Mutating a minibinder against a UspA domain

The binder covered a surface made of a β-strand, the helices on either side of it and nearby loops, on a UspA domain-containing protein from Alphaproteobacteria. All structures and binding effects here were estimated by computation and would take experiments to confirm.

Target sequence: MAPPETKLILCPINLRHAELDYSEYEEAVAMAKRRGARLILMTVSPEFERNLNIRDVDGYWKEEMAKFLKSHPAEGVELETVVRKGSTHREIVRLAKERKVDVIVMKSANPKVQDYLLGTTASHVVAYAPCSVYVVRSYPHT

Starting minibinder, 71 residues: PDYVFISADSPEELERLIEAAEARFRARGRPPPRPRLTGEEAARRAGLAPPLVSANPGRVPALVPADPDLQ

Structure prediction before any mutation:
């Protein structure tokens, strides 16, 4: 039986570092265009730090997401944004299950190790995700 | 170096995802490389220990080689 068509793509993004490298977002948008898929752009806020004011945390990251998208519009792609709080890899896997995501497109950055090694977050997502995972490495700049 | 690691639900989906990775080379007017490693070798080189790999027994891992045209 052939796998279902890719209709929903999940792209986790670290907004704290996205100004320098958003290659996973670019790949996710390109894939969504090619397949006529919808895209969820997701960020996960650390559970421990600055969790005293839920309204401020939610509003802050929603606003940061909106700023990113204004600078980097996903023309021609139906896009939804999601902000979650907690463990990054667990929240990615949880959302993929909840929304029946078909492909996760994410970045792995490991500047200390050559070539092929995934980082901790990517390794856990690959191991436990309910769907295909497409992992992009950062392209370093001089 | 630049590369893509893929954990695909099936061989058919793997081919679709490899085609997506290869599109980056075609956009630059270069022939796309074939994946260098697939299966257990790709997972091992990516640092996925056997317990983590066995959590997804139906998945097909692959590594697409580094893009030599990254200047």
């Amino acid at each position: 039986m052939a796998p279902p068509e890719t209709k929903l793509i999940l792209c986790p993004i670290n907004l704290r570092h996205a100004e320098l490298d958003y290659s996973e977002y670019e790949e996710a948008v390109a894939m969504a265009k090619r397949r006529g898929a919808r895209l969820i752009l997701m960020t996960v806020s650390p559970e421990f730090e600055r969790n005293l004011n839920i309204r401020d945390v939610d509003g802050y990251w929603k606003e940061e997401m909106a700023k990113f998208l204004k600078s980097h519009p996903a023309e021609g792609v139906e896009l939804e944004t999601v902000v979650r709080k907690g463990s990054t890899h667990r929240e990615i896997v949880r959302l993929a299950k909840e929304r029946k995501v078909d492909v996760i497109v994410m970045k792995s950055a490991n500047p200390k190790v050559q070539d092929y090694l995934l980082g901790t977050t990517a390794s856990h997502v690959v191991a436990y995700a309910p769907c295909s995972v497409y992992v992009v490495r950062s392209y370093p700049h001089t | 170096p630049d590369y893509v690691f893929i954990s695909a639900d099936s061989p058919e989906e793997l081919e679709r995802l490899i085609e997506a990775a290869e599109a980056r080379f075609r956009a630059r007017g270069r022939p796309p490389p074939r994946p260098r490693l697939t299966g257990e070798e790709a997972a091992r080189r990516a640092g996925l220990a056997p317990p983590l790999v066995s959590a997804n027994p139906g998945r097909v891992p692959a590594l697409v080689p580094a893009d030599p045209d990254l200047q």

At the start, the binder's first strand paired with the target backbone at V133, V135 and R137. Its first helix lay against target E27, M31, R35 and Y134, while its second helix and the following loop met target Y116, L118 and V126. Each design added binder mutations to the baseline, the best sequence up to that point.

Design 1 combined R24→Y and N56→L and ranked far worse. In the baseline, R24 on the first helix rested against target E27, and loop residue N56 hydrogen-bonded to the backbone of target A127. The mutations removed a positive charge and a polar amide, but the variant could not be placed reliably on the target, so its contacts offered no explanation.

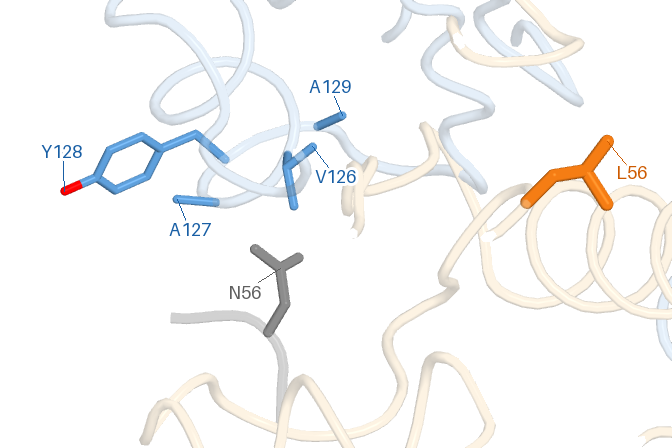
N56→L near target V126 to A129, overlaid on the earlier design's pose, with the old side chain gray, the new one orange and target residues blue. Each close-up shows one of several predicted models, with close polar atoms joined by dashes; the text counts only contacts that most of the models share.

Design 2, with S10→K, A46→E and L52→V, was heavily disfavored by the calculation. Again the binding mode was uncertain. Of the original residues only A46, in the second helix, had held a steady contact, lying against target L118 and sharing a backbone hydrogen bond with it. A charged glutamate may have fitted poorly beside that leucine.

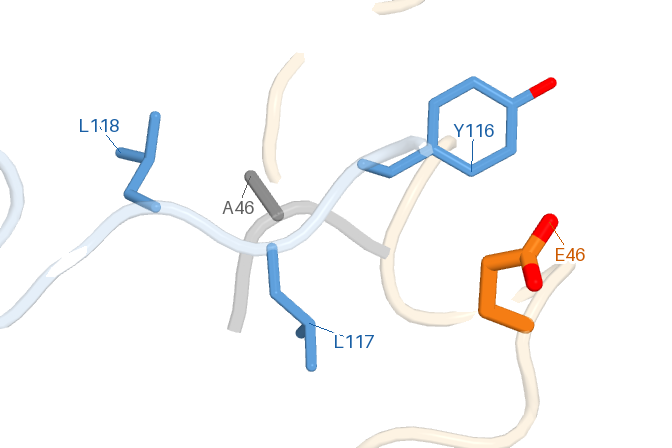
A46→E beside target Y116, L117 and L118, overlaid on the earlier design's pose.

With A20→F, N56→R and P61→Y in design 3, the modelled interaction got stronger. A20 on the first helix had only grazed target R34 and Y134, whereas phenylalanine lay against both and reached A30 and M31. R56 hydrogen-bonded to the backbone of target A129 instead of A127, and Y61 brushed target V126. Binder A21 lost its hydrogen bond to target Y134. Filling a largely nonpolar patch with a ring was a plausible source of the gain, though it was not tested alone. This became the baseline.

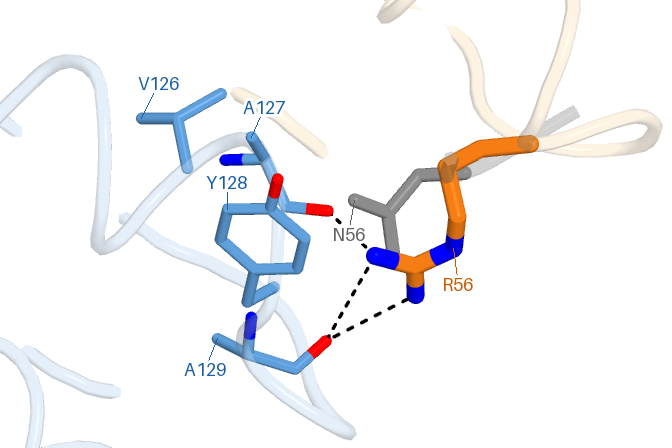
N56→R alongside target V126, A127, Y128 and A129.

Design 4 made A46→L, L48→V and R56→L and ranked worse. L46 touched target L117 and L118 but lost the backbone hydrogen bond, and binder R45 came off target Y116. The shorter V48 hardly reached target L118 and V126, which leucine had covered, and L56 rested on target A127 without a hydrogen bond. The larger residue at 46 may have displaced the second helix. The baseline was kept.

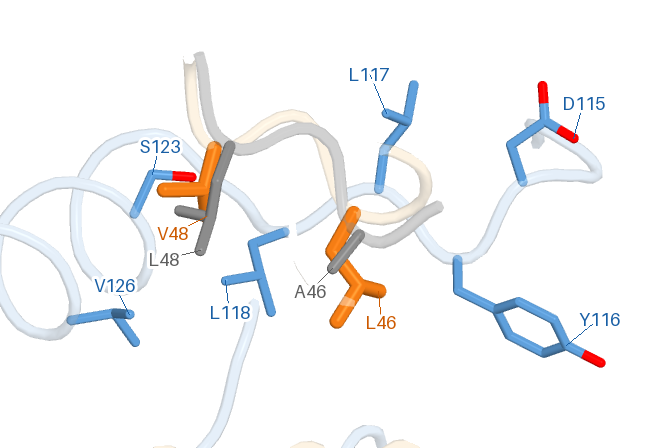
A46→L and L48→V near target Y116, L117, L118, S123 and V126.

After E13→W and A46→Y in design 5, the modelled interface deteriorated. On the first helix, W13 exchanged a salt bridge with target R35 for contact with target P4, T6, D102 and V103. Y46 only skimmed target D115 and L117, giving up both the packing and the backbone bond to L118. Binder R45 again left target Y116, suggesting that bulk at 46 unsettled its neighbors. Neither mutation was retained.

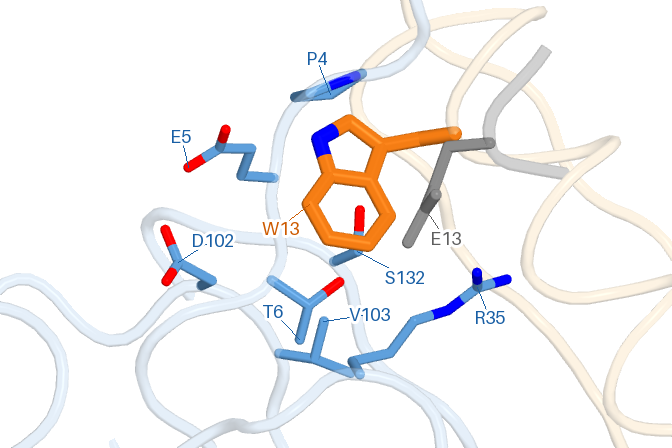
E13→W among target P4, T6, R35, D102 and V103.

Design 6 introduced D2→N and P65→V and was favored by the calculation. N2, just before the first strand, kept its contact with target Y139 and added a backbone hydrogen bond with R137. In the second strand, V65 settled against target Y116, which proline had scarcely touched. Valine suits a strand and offers a nonpolar surface to a tyrosine ring, so it may have contributed. Binder L52 also reached target Y128, while Y3 lost its bond to the backbone of target L117. Both mutations entered the baseline.

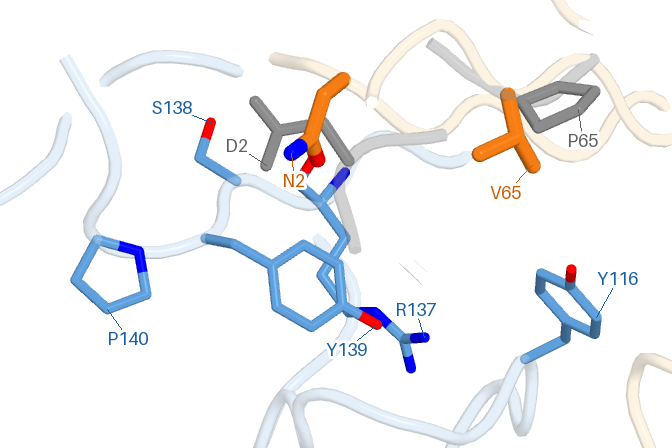
D2→N and P65→V with target Y116, R137, S138 and Y139.

The modelled interface improved in design 7, which carried S7→A, P33→L and A55→R. A7 kept the backbone pairing with target V133, and position 33 had no lasting target contact before or after. In the third helix, A55 had only brushed target A127, but arginine lay against Y128, where its long chain could cover the ring. Binder Y3 regained its bond to target L117, and R59 gained one to the backbone of target V126. The credit could not be divided, and all three mutations were carried forward.

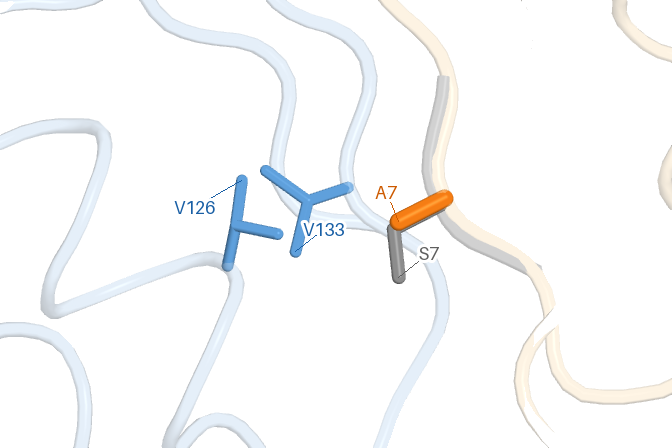
S7→A beside target V126 and V133.

In design 8, N2→S, Y3→V and A46→N made the modelled interaction weaker. Y3 on the first strand had lain against target Y116 and R137 and hydrogen-bonded to S108 and the backbone of Y116 and L117. Valine kept only the backbone pairing with R137. S2 swapped contact with target S138 for a backbone bond to R137, and N46 touched target L118 without its backbone bond. The loss of either the ring or that bond could have explained the decline, and the baseline stood.

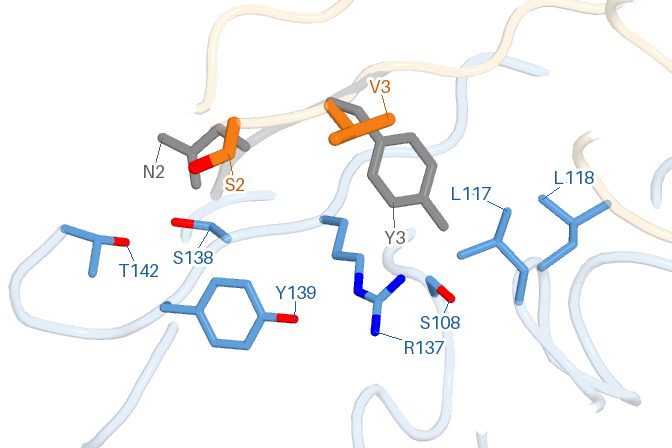
Y3→V and N2→S near target S108, L117, L118, R137 and Y139.

Design 9, with N2→E, Y3→F and A7→E, ranked about level with the baseline and was not adopted. F3 lacked tyrosine's side-chain hydrogen bonds but packed against target Y116, L118 and R137. E2 still touched target S138, and E7 kept the strand pairing while reaching target V126. Set beside the valine result, this suggested that the ring at position 3 mattered more than its hydroxyl.

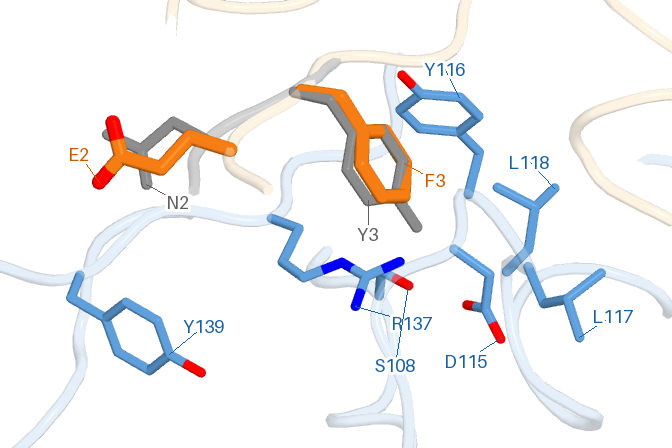
Y3→F and N2→E near target S108, Y116, L118, R137 and Y139.

A7→L, R56→T and V65→P were combined in design 10, and the modelled interaction got much weaker. L7 added contact with target V126 and V133. However, T56 lost the hydrogen bonds that arginine by then made to the backbone of target A127 and A129. Target Y116 lost its packing with binder positions 65, 3 and 45 together. Uncovering that tyrosine was a plausible cause, and the design was dropped.

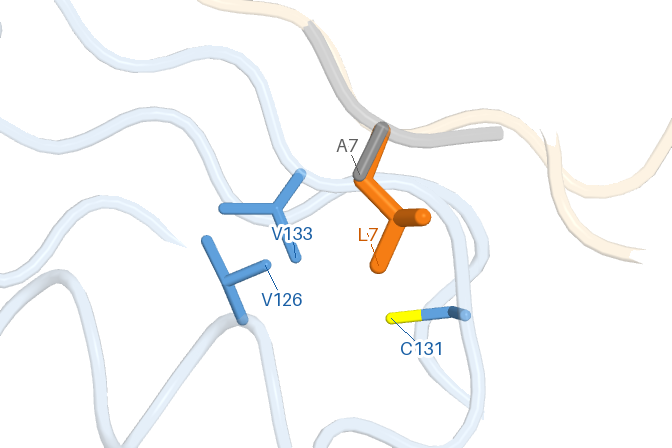
A7→L against target V126, C131 and V133.

Design 11 tried F20→M, A21→V and V65→L, which the calculation strongly disfavored. M20 retained target A30, M31 and R34 but no longer reached Y134, and binder I6 also left that tyrosine. V21 still touched target Y134, and L65 still touched target Y116. A flexible methionine may have filled the patch less well than a ring, but the modest contact changes did not account for so large a drop. The baseline remained.

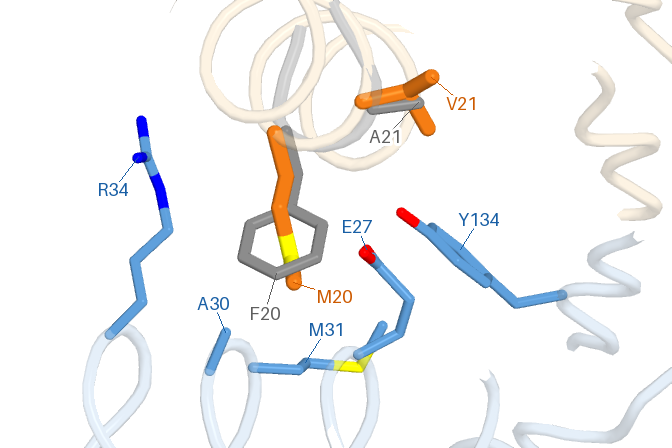
F20→M and A21→V facing target E27, A30, M31, R34 and Y134.

With F20→Y and L63→F, design 12 left the modelled interaction essentially unchanged. Y20 stayed against target M31, R34 and Y134, losing A30 but hydrogen-bonding to the backbone of M31. F63 in the second strand rested on target Y116, as leucine had. Either aromatic residue seemed acceptable at position 20, and the baseline was left as it was.

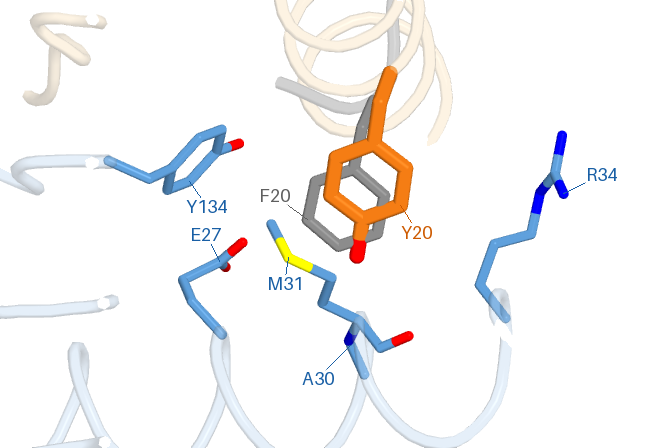
F20→Y facing target E27, A30, M31, R34 and Y134.

Design 13 paired R24→P with L52→Y and was disfavored by the calculation. R24 had lain against target E27 and A30 and formed a salt bridge with E27. Proline made no steady contact, and binder R28 lost its own salt bridge to E27. Y52 kept target A127 but lost Y128. Proline probably cost both charge pairing and helix regularity, although its effect was not isolated. Both mutations were discarded.

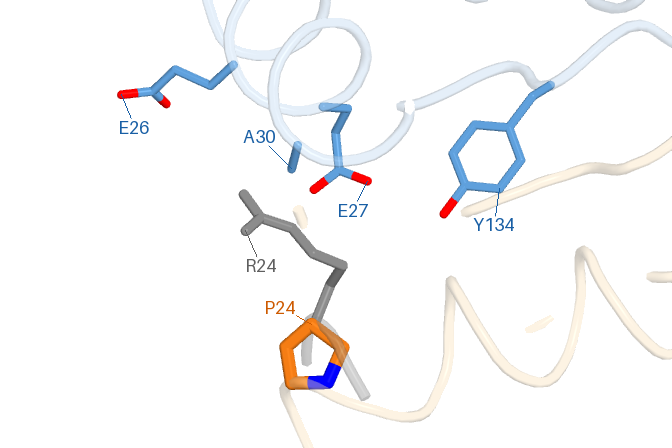
R24→P near target E26, E27, A30 and Y134.

N2→Q and R56→I, in design 14, made little difference to the ranking and were not kept. Q2 touched target Y139 instead of S138. I56 only grazed target A127 and A129, without arginine's hydrogen bonds, while binder D9 gained contact with target C131. Those bonds therefore appeared dispensable here, and their loss alone was unlikely to explain the earlier declines involving position 56.

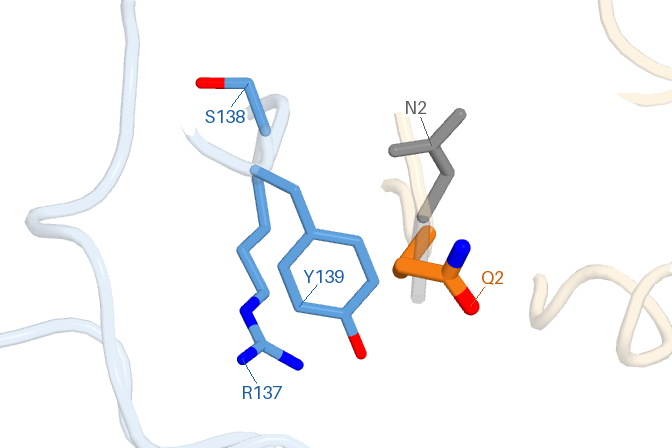
N2→Q beside target R137, S138 and Y139.

Design 15 contained A8→L and E13→D and ranked worse. L8 on the first strand pressed against target S132, which alanine had hardly met. D13 preserved the salt bridge with target R35 and touched P3, while binder N2 left target S138. The contacts did not explain the decline, though aspartate generally suits helices less than glutamate. The baseline held.

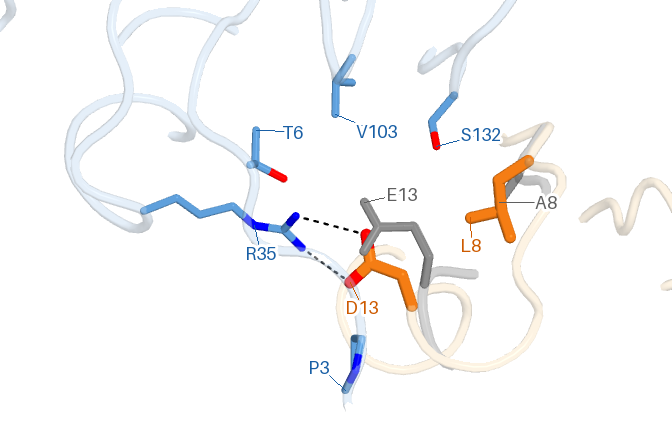
E13→D and A8→L near target P3, T6, R35, V103 and S132.

In design 16, with A7→R, R24→Q and L63→F, the modelled interface deteriorated. R7 added hydrogen bonds to the backbone of target V126, A129 and C131, but binder R59 lost its bond to C131 and gained one to target A127. Q24 replaced the salt bridge to target E27 with a hydrogen bond and lost A30, while F63 stayed on target Y116. Competing arginines or the missing charge at 24 may have outweighed the new bonds.

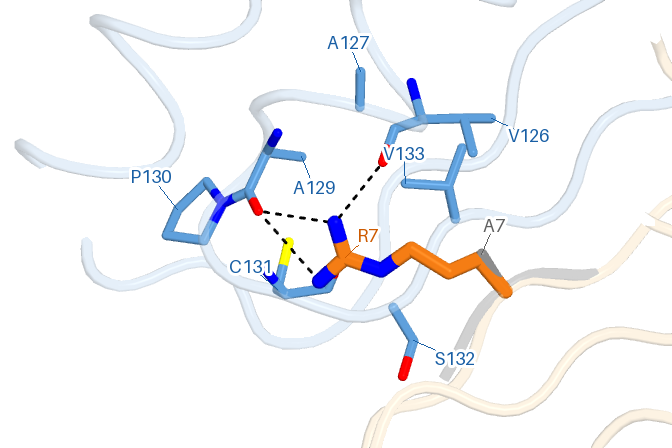
A7→R beside target V126 to V133.

Design 7 was the best overall, ranking far better than the start, with a confidently predicted interface. It carried D2→N, S7→A, A20→F, P33→L, A55→R, N56→R, P61→Y and P65→V.

Final sequence: PNYVFIAADSPEELERLIEFAEARFRARGRPPLRPRLTGEEAARRAGLAPPLVSRRPGRVYALVVADPDLQ

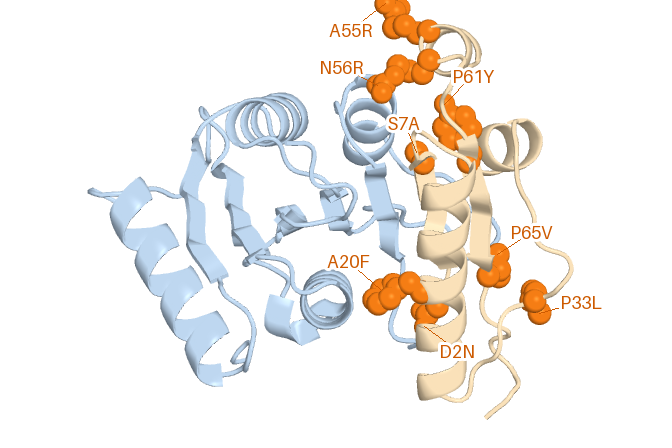
The whole final complex, with the target pale blue, the binder pale orange and side chains that differ from the start as orange spheres.

The predictions favored a binder whose strand paired with target V133, V135 and R137, with F5 against target L118 and V126. They favored an aromatic ring at binder position 3, beside target Y116 and R137, and another at 20, over target M31, R34 and Y134. Target Y116 was further covered by binder R45, L63 and V65, and target Y128 by binder L52 and R55. Charge pairing suited the target's helix, with binder E13 opposite R35 and binder R24 and R28 opposite E27. Binder positions 2 and 56 allowed some variety.

Since mutations always came in groups, the cautions are inferences. The calculation disfavored every design that enlarged binder A46 beside target L118, replaced R24, E13 or V65, or removed the ring at position 3 or 20. Extra contacts from leucine or arginine at position 7 did not rescue the designs that carried them.